# Helix against Helix and Loop: A Minibinder on a Plasmid Stabilization Protein

The target is a plasmid stabilization protein from Hyphomicrobiales, perhaps one domain of a longer chain. Proteins with this name often belong to toxin–antitoxin systems, which help bacteria keep their plasmids. Every structure and every outcome below is a model's computed opinion of the interface, not a laboratory measurement.

Target sequence: MPYELFYSAKALSDLEAILNHVALDSPRQARRWVAAIERRCALLCEFPELGVERSDVSPGLRIFPYRRAVIAYRIQMTRVRIVRVFYGGQDYSVLMEI

The binder is an 89-residue helical minibinder.

Starting binder sequence: SEEVEEKFEDLKERAERKARELETASPEERDEKLEDFLLAFADILKQFKPYFTREELREFPRKQSKATTSEEKISLLEELEELFLKNLQ

Folding the sequences together gives this model.
Amino acid sequence: MPYELFYSAKALSDLEAILNHVALDSPRQARRWVAAIERRCALLCEFPELGVERSDVSPGLRIFPYRRAVIAYRIQMTRVRIVRVFYGGQDYSVLMEI
Amino acid sequence: SEEVEEKFEDLKERAERKARELETASPEERDEKLEDFLLAFADILKQFKPYFTREELREFPRKQSKATTSEEKISLLEELEELFLKNLQ
């Protein structure tokens, strides 16, 4: 059974900001980014422990890179909770607040 | 079947190449090369899912997440192949 997927409010805000930024250059590229992010989140629901463990940044934190984005998430029981989505090569180890 | 084994070997070799590329990646390329490897690894699990138990499908991503060198990642792929061949019998 795949895990259930949940997005935090901050992760949704991150995704909206990225989508708006990408859409300024190309609405077609923006759609591709959204679809690709969704595919990666679905993959993490299938294999929750696939992402790189970064407990050094925050307890239980895992990350999965996608191009210039980094999906930060946690495993909570039978859920994959997306906590942040960083974009543009940001140093998420400094920006991560949980 | 011999065809299934060849496909597994092809995907395994692709994942091994990605692991080596990740180890030699510049800081600017590291996230991209890491993504490449993780997708190649996951692709093996997805395409050959019927040959693994639910526990094995949970265990291998967990082991992969703790592997830090290309040598460790390649060794894990060899372990996965041995298990696949055993379960194929």
């Amino acid at each position: 059974m795949p895990y259930e997927l949940f997005y935090s409010a901050k992760a949704l805000s991150d995704l909206e900001a990225i989508l708006n930024h990408v859409a300024l250059d190309s609405p077609r590229q923006a759609r591709r980014w959204v679809a690709a992010i969704e595919r990666r989140c679905a993959l993490l629901c299938e294999f929750p422990e696939l992402g790189v463990e970064r407990s050094d940044v925050s307890p239980g934190l895992r990350i999965f890179p996608y191009r210039r984005a980094v999906i930060a998430y946690r495993i909570q029981m039978t859920r994959v909770r997306i906590v942040r989505v960083f974009y543009g090569g940001q140093d998420y180890s400094v920006l991560m607040e949980i | 079947s011999e065809e299934v084994e060849e496909k597994f070997e092809d995907l395994k070799e692709r994942a091994e190449r990605k692991a080596r590329e990740l180890e030699t990646a510049s800081p600017e390329e590291r996230d991209e090369k890491l993504e490449d490897f993780l997708l190649a690894f996951a692709d093996i699990l997805k395409q050959f899912k019927p040959y693994f138990t639910r526990e094995e499908l949970r265990e291998f991503p967990r082991k992969q997440s703790k592997a830090t060198t290309s040598e460790e990642k390649i060794s894990l792929l060899e372990e996965l192949e041995e298990l696949f061949l055993k379960n194929l019998q």

The site combines three surfaces of the target. A helix offers Arg40, Leu43 and Glu46; a loop follows with Phe47, Glu49, Leu50 and Val52; and a strand and its end supply Phe64, Pro65, Tyr66 and Arg67. It is a greasy surface with charges around it. The binder covers it mostly with its second helix, from Asp31 to Lys49, while its third helix reaches the loop through Pro61, Arg62 and Gln64.

Each mutant is compared with the parent, the best design so far. A mutant predicted to be better becomes the new parent; otherwise the parent stays as it was.

## Facing Arg40: binder positions 35 and 39

The first mutant is p.Glu35Trp/p.Leu39Asp. In the parent, the binder's Glu35 forms a salt bridge with the target's Arg40, packs against Pro65 and Tyr66, and hydrogen-bonds to the backbone of Arg67. Its Leu39 lies against Arg40. The pair brings a large predicted loss, and the parent stays. Trp35 now packs on Arg40, Phe64 and Tyr66, and Asp39 makes its own salt bridge with Arg40, while the binder's Leu34 loses Val52. The bulk of Trp35 may fit poorly here, but the two changes cannot be separated.

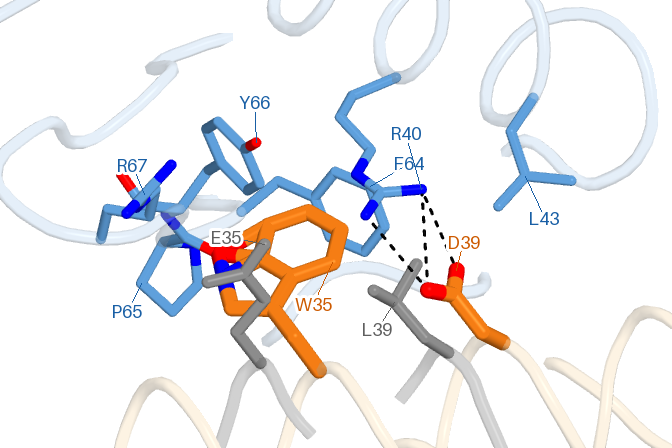
Close-up of p.Glu35Trp/p.Leu39Asp with the target's Arg40, Leu43, Phe64, Pro65, Tyr66 and Arg67; old side chains are gray, new ones orange and target residues blue. Dashes in these pictures mark polar contacts in a single prediction; a bond that most other predictions lack is treated as absent in the text.

The next mutant tests position 39 alone, with p.Leu39Phe. The parent's Leu39 touches only Arg40 of the target. Predicted affinity falls, and the change is not kept. Phe39 reaches Leu43 as well as Arg40, yet Leu34 again loses Val52. The larger ring may be hard to accommodate among its present neighbors.

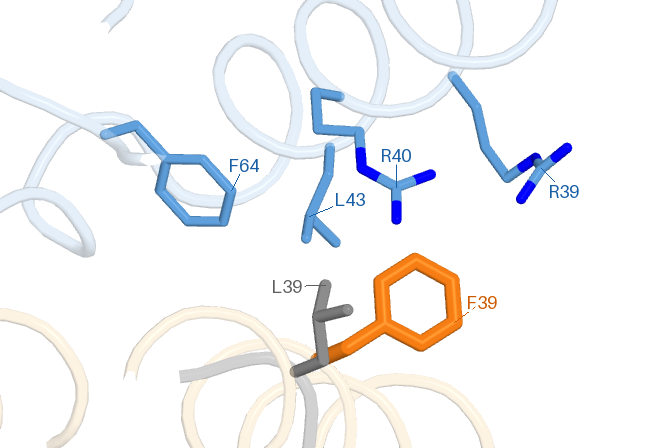
Close-up of p.Leu39Phe with the target's Arg39, Arg40, Leu43 and Phe64.

## Around Leu43, Leu50 and Val52

The mutant p.Leu34Met/p.Ser65Ile alters both helices. The binder's Leu34 packs on the target's Val52 and Pro65, whereas Ser65, on the third helix, makes only glancing contact with the loop. Together the changes are predicted to impair binding, so the parent remains. Ile65 settles on Leu50, Gly51 and Val52, but Met34 holds no lasting contact, and the binder's Gln64 loses its hydrogen bond to the backbone of Leu50. Those losses may outweigh the new nonpolar contact, though neither change is tested alone.

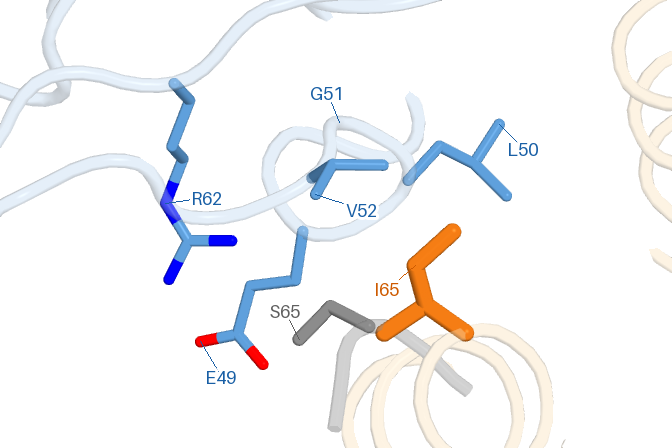
Close-up of p.Ser65Ile with the target's Glu49, Leu50, Gly51, Val52 and Arg62.

In p.Ala42Ile, a small residue in the middle of the second helix becomes a branched, larger one. The parent's Ala42 packs on the target's Leu43. Ile42 touches Leu43, Phe47 and Leu50, and still the mutant scores far below the parent in the prediction, which leaves Ala42 in place. More contact is not a better fit, and the added bulk probably crowds this spot.

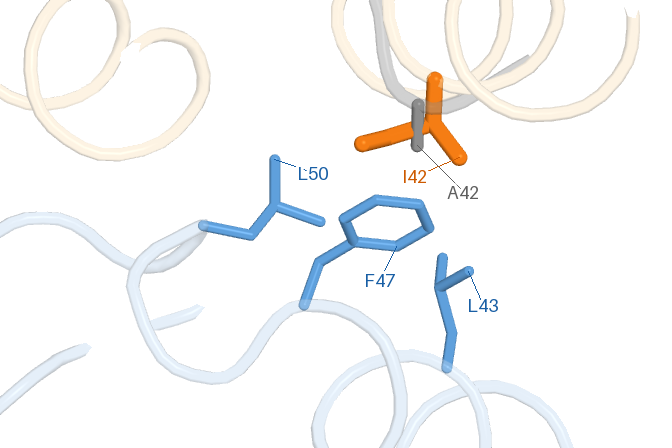
Close-up of p.Ala42Ile with the target's Leu43, Phe47 and Leu50.

## The strand end: Pro65 to Arg67

Here p.Glu35Gly removes a whole side chain. With it would go the parent's salt bridge to the target's Arg40, the packing on Pro65 and Tyr66, and the hydrogen bond to the backbone of Arg67. The modelled interaction gets stronger, and the mutant becomes the new parent. Gly35 merely grazes Pro65. The listed contacts do not explain this gain; they suggest only that the charged pair was not essential to the prediction.

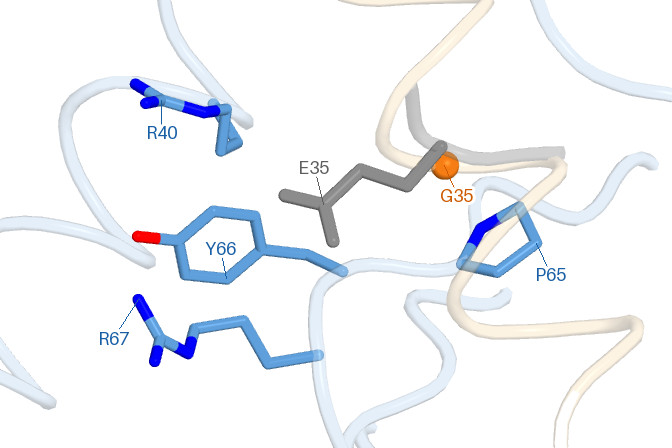
Close-up of p.Glu35Gly with the target's Arg40, Pro65, Tyr66 and Arg67.

With Gly35 now in the parent, p.Glu32Asn alters a residue one turn earlier. The binder's Glu32 packs on the target's Arg67. Asn32 keeps that packing and adds a hydrogen bond from its side chain to the backbone of Arg67. Predicted affinity is essentially unchanged, and Glu32 stays. Perhaps the new hydrogen bond offsets the loss of a negative charge beside an arginine.

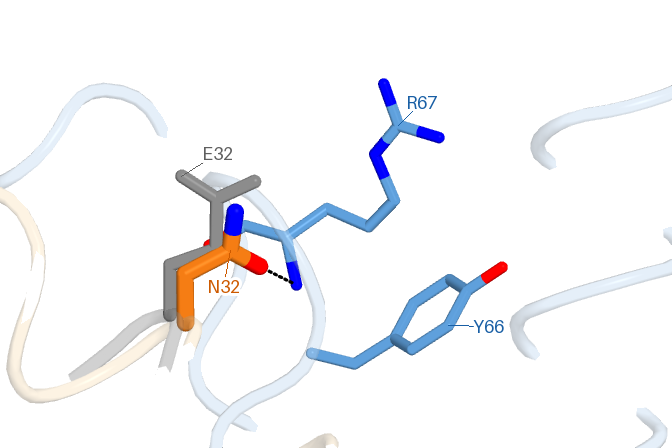
Close-up of p.Glu32Asn with the target's Tyr66 and Arg67.

## From Phe64 to Glu49

The mutant p.Leu38Tyr changes a nonpolar residue that packs on the target's Leu50 and Phe64. A large predicted loss follows, and Leu38 is retained. Tyr38 holds Phe64 and gains Val52 and Pro65, but gives up Leu50. Elsewhere, the binder's Glu32 gains a salt bridge with Arg67, and Pro61 packs on Leu50. These additions do not rescue the mutant; a larger side chain with a polar hydroxyl may suit this greasy surface less well than leucine.

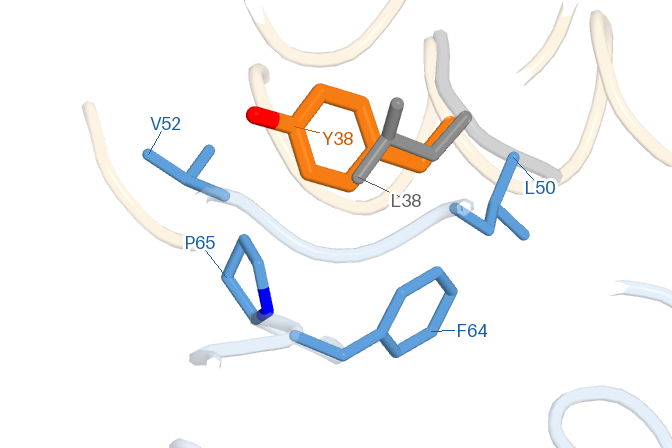
Close-up of p.Leu38Tyr with the target's Leu50, Val52, Phe64 and Pro65.

In p.Gly35Ala/p.Arg62Leu, one change adds a methyl group at position 35 and the other removes a charge from the third helix. The parent's Gly35 scarcely meets the target's Pro65, while the binder's Arg62 packs on Glu49 and forms a salt bridge with it. The modelled interaction becomes much weaker, so both original residues stay. Ala35 packs on Pro65 and Leu62 still packs on Glu49, but without the salt bridge. Leu39 also loses Phe64, and Lys46 its packing on Glu46. Losing the opposite charge facing Glu49 is a plausible cost, although Ala35 may contribute.

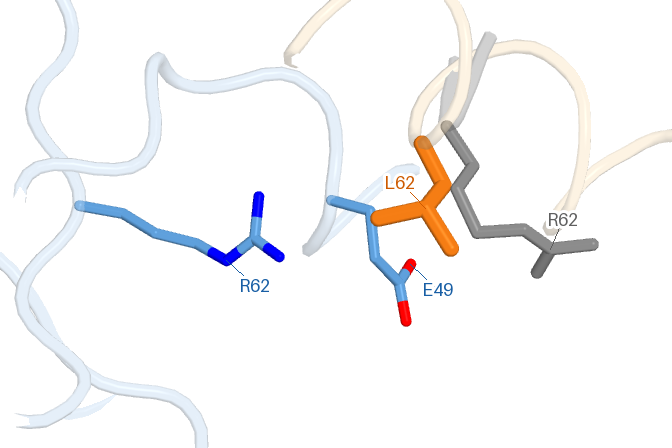
Close-up of p.Arg62Leu with the target's Glu49 and Arg62.

## The Phe47 patch

The mutant p.Lys46Leu trades charge for grease. The binder's Lys46 packs on the target's Glu46 and Phe47 and forms a salt bridge with Glu46. Leu46 gives up that bridge but packs on Leu43 and Phe47, and the binder's Leu57 joins it on Phe47. The prediction barely distinguishes mutant from parent, and Lys46 stays. New nonpolar contact may compensate for the lost charge pair.

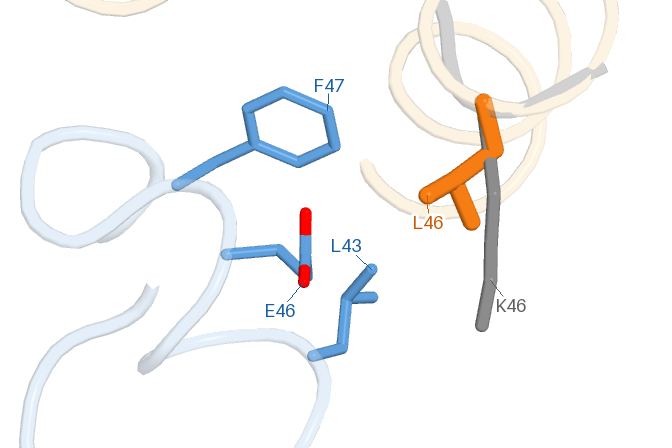
Close-up of p.Lys46Leu with the target's Leu43, Glu46 and Phe47.

Next, p.Leu45Phe/p.Ser65Trp introduces two aromatic rings. The parent's Leu45 packs on the target's Phe47, and Ser65 has slight contact with Glu49, Gly51 and Arg62. This mutant is predicted to impair binding severely, and the parent is unchanged. The model cannot place either new side chain with confidence, so no contact can be credited or blamed. The added size may be difficult to fit, but the pair does not show where.

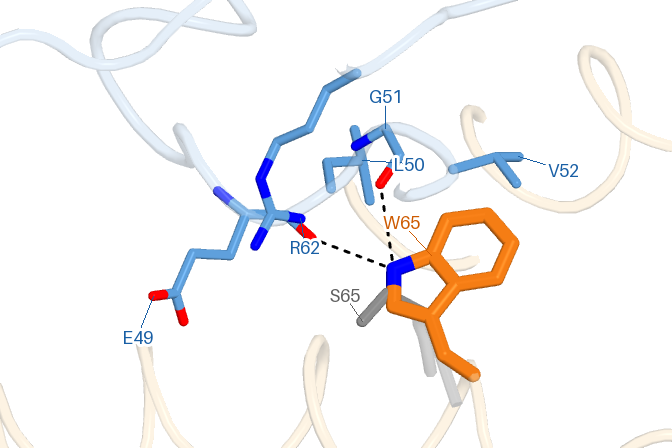
Close-up of p.Ser65Trp with the target's Glu49, Leu50, Gly51, Val52 and Arg62.

## The middle of the second helix

The mutant p.Leu39Glu/p.Ala42Met returns to the helix center. In the current parent, Leu39 packs on the target's Arg40, Phe64 and Tyr66, and Ala42 on Leu43, Phe47 and Leu50. The result is a predicted loss, and neither change is carried forward. Glu39 gains a salt bridge with Arg40 but no longer touches Phe64 or Tyr66. Met42 adds Phe64 to its contacts, while Lys46 loses its packing and salt bridge with Glu46. Charge at 39 and bulk at 42 may both be unfavorable; the pair cannot say which matters more.

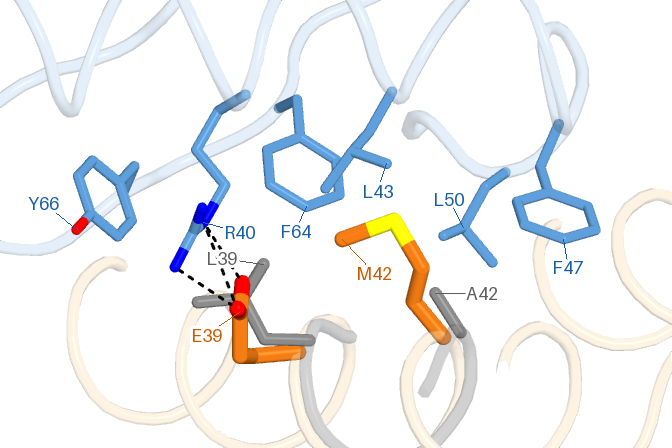
Close-up of p.Leu39Glu/p.Ala42Met with the target's Arg40, Leu43, Phe47, Leu50, Phe64 and Tyr66.

A milder test, p.Leu39Ile, exchanges one nonpolar side chain for another of the same size. The parent's Leu39 packs on the target's Arg40, Phe64 and Tyr66, and Ile39 meets the same three residues. Predicted affinity holds level, and Leu39 remains. Similar size and polarity probably account for the similar result.

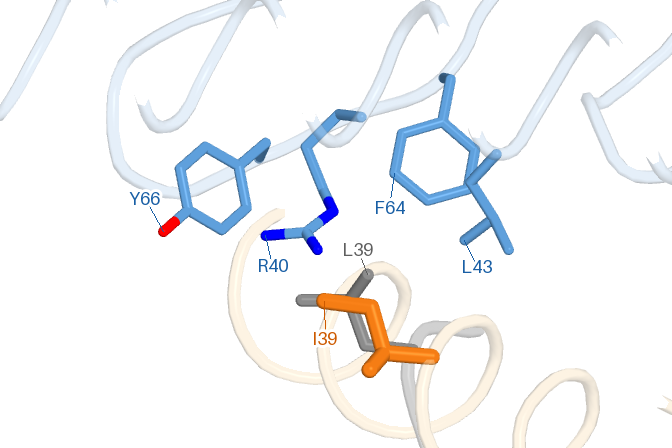
Close-up of p.Leu39Ile with the target's Arg40, Leu43, Phe64 and Tyr66.

## The Glu49 loop

In p.Pro61Arg/p.Gln64Trp, both changes lie on the third helix. The binder's Pro61 packs on the target's Phe47 and Glu49, and the side chain of Gln64 hydrogen-bonds to the backbone of Leu50. The mutant scores below the parent in the prediction and is set aside. Arg61 keeps the packing and adds a hydrogen bond to the backbone of Glu46; Trp64 hydrogen-bonds to the backbone of Glu49 and packs on Glu49 and Leu50. The binder's Ser65 also gains contact with Glu49 and Arg62. However, Arg62 of the binder loses its packing and salt bridge with Glu49, a likely part of the cost.

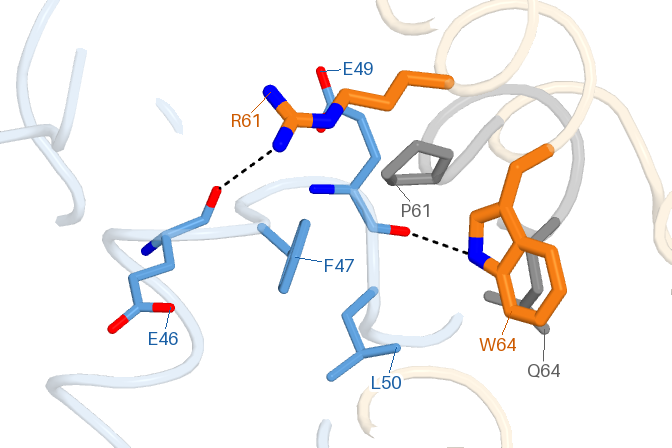
Close-up of p.Pro61Arg/p.Gln64Trp with the target's Glu46, Phe47, Glu49 and Leu50, the old binder laid onto the new pose.

## Between Arg40 and Leu50

The mutant p.Leu39Phe/p.Ala42Gly enlarges one residue and strips its neighbor, one turn along, to a hydrogen. The parent's Leu39 packs on the target's Arg40, Phe64 and Tyr66; its Ala42 packs on Leu43, Phe47 and Leu50. The pair yields a predicted gain and becomes the new parent. Phe39 now lies on Arg39, Arg40 and Leu43, Gly42 only brushes its old partners, and the binder's Leu57 gains Phe47. Removing bulk at 42 may make room for the ring. The same phenylalanine lost ground earlier, but beside Ala42 and Glu35, so its benefit appears to depend on its surroundings.

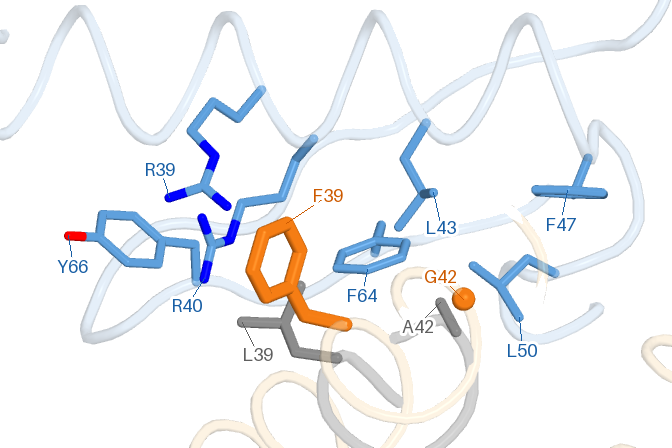
Close-up of p.Leu39Phe/p.Ala42Gly with the target's Arg39, Arg40, Leu43, Phe47, Leu50, Phe64 and Tyr66.

With Gly35, Phe39 and Gly42 in the parent, p.Leu38Asn/p.Leu45Phe alters two leucines. Leu38 packs on the target's Phe64, and Leu45 on Phe47. Predicted affinity falls sharply, and both leucines stay. Asn38 and Phe45 keep those same partners, so the loss is not visible in their contacts. A polar amide against Phe64 is a reasonable suspect, but Phe45 cannot be cleared.

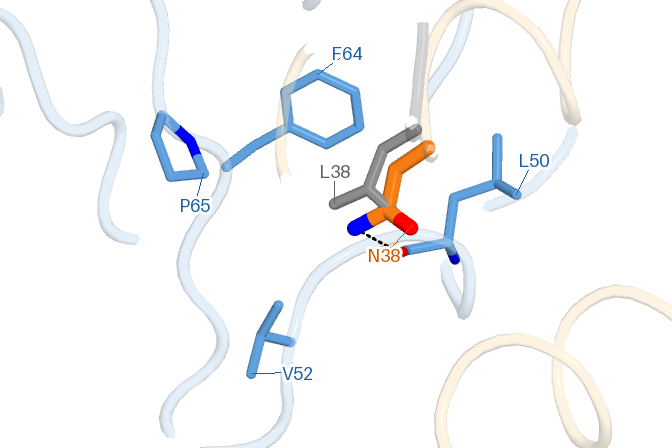
Close-up of p.Leu38Asn with the target's Leu50, Val52, Phe64 and Pro65.

The mutant p.Gly42Met/p.Arg54Ile puts a long side chain where the parent has none. Gly42 only skims the target's Leu43, Phe47 and Leu50; the binder's Arg54 has no lasting contact, and neither does Ile54. The change is strongly unfavorable in the model, and the parent stands. Met42 packs on Leu43, Phe47, Leu50 and Phe64, and the binder's Leu38 and Pro61 both gain Leu50. Despite this extra contact, bulk at 42 probably disturbs the fit.

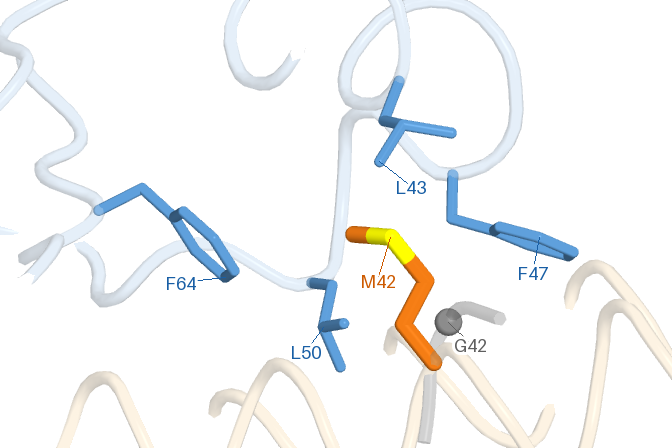
Close-up of p.Gly42Met with the target's Leu43, Phe47, Leu50 and Phe64.

In p.Gly42Ile/p.Lys49Arg, a branched side chain replaces the parent's Gly42, which lies close to the target's Leu43, Phe47 and Leu50 without packing firmly. The binder's Lys49 forms a salt bridge with Glu46. The mutant falls far below the parent in predicted binding, and neither change is kept. Ile42 packs on all three neighbors, Arg49 preserves the salt bridge, and the binder's Lys66 gains one with Glu53, but Leu57 loses Phe47. Crowding by Ile42 is the likelier cause, since position 49 keeps its charge pair.

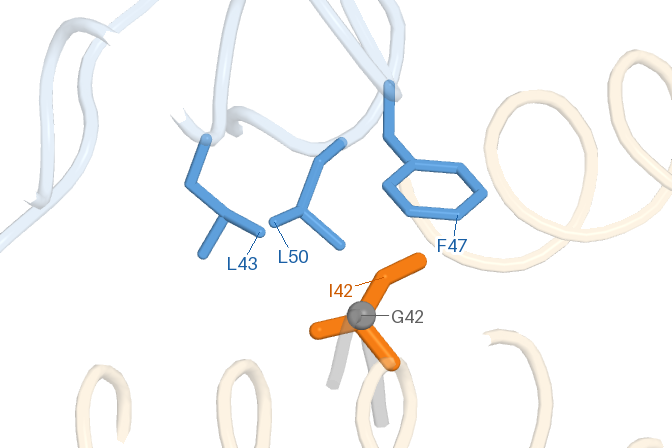
Close-up of p.Gly42Ile with the target's Leu43, Phe47 and Leu50.

## The complete interface

The best design overall is the parent carrying p.Glu35Gly/p.Leu39Phe/p.Ala42Gly. Its predicted affinity is far above that of the starting binder, and the model is confident of the interface. Whether it truly binds is unknown.

Final binder sequence: SEEVEEKFEDLKERAERKARELETASPEERDEKLGDFLFAFGDILKQFKPYFTREELREFPRKQSKATTSEEKISLLEELEELFLKNLQ

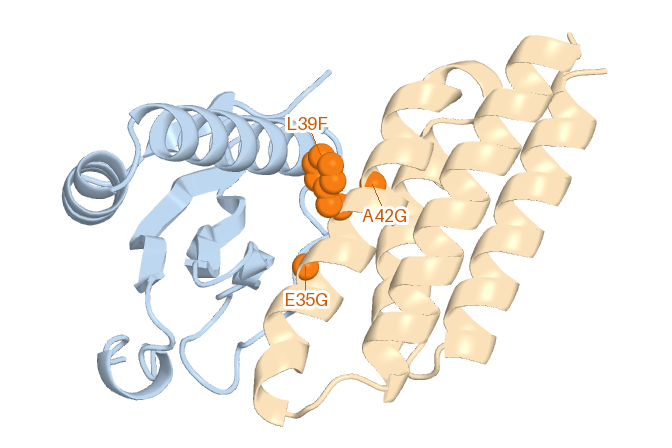
The whole final complex, with the target pale blue, the binder pale orange and the side chains that differ from the start shown as orange spheres.

## What this target wants from a binder

The predictions favor a slim, nonpolar second helix. Position 42 should stay very small: isoleucine alone in place of alanine is a large predicted loss, and every larger residue tried there later, always with a partner change, also does worse. Position 35 favors glycine over glutamate, while the verdicts on tryptophan and alanine are blurred by their companions.

Position 39 favors a nonpolar side chain. Leucine and isoleucine are interchangeable, phenylalanine appears useful only with the small neighbors of the final design, and both acidic versions came in losing pairs. Leucine at 38 suits Phe64, and tyrosine there is clearly disfavored. Leucine at 45 suits Phe47, though phenylalanine was tried only in pairs.

At the edges, charge matters more selectively. Arg62 facing the target's Glu49 and Lys49 facing its Glu46 are worth keeping, although neither was tested alone. Positions 32 and 46 tolerate the single changes tried. Above all, the predictions warn against counting contacts: a side chain that touches more of this target can still fit it worse.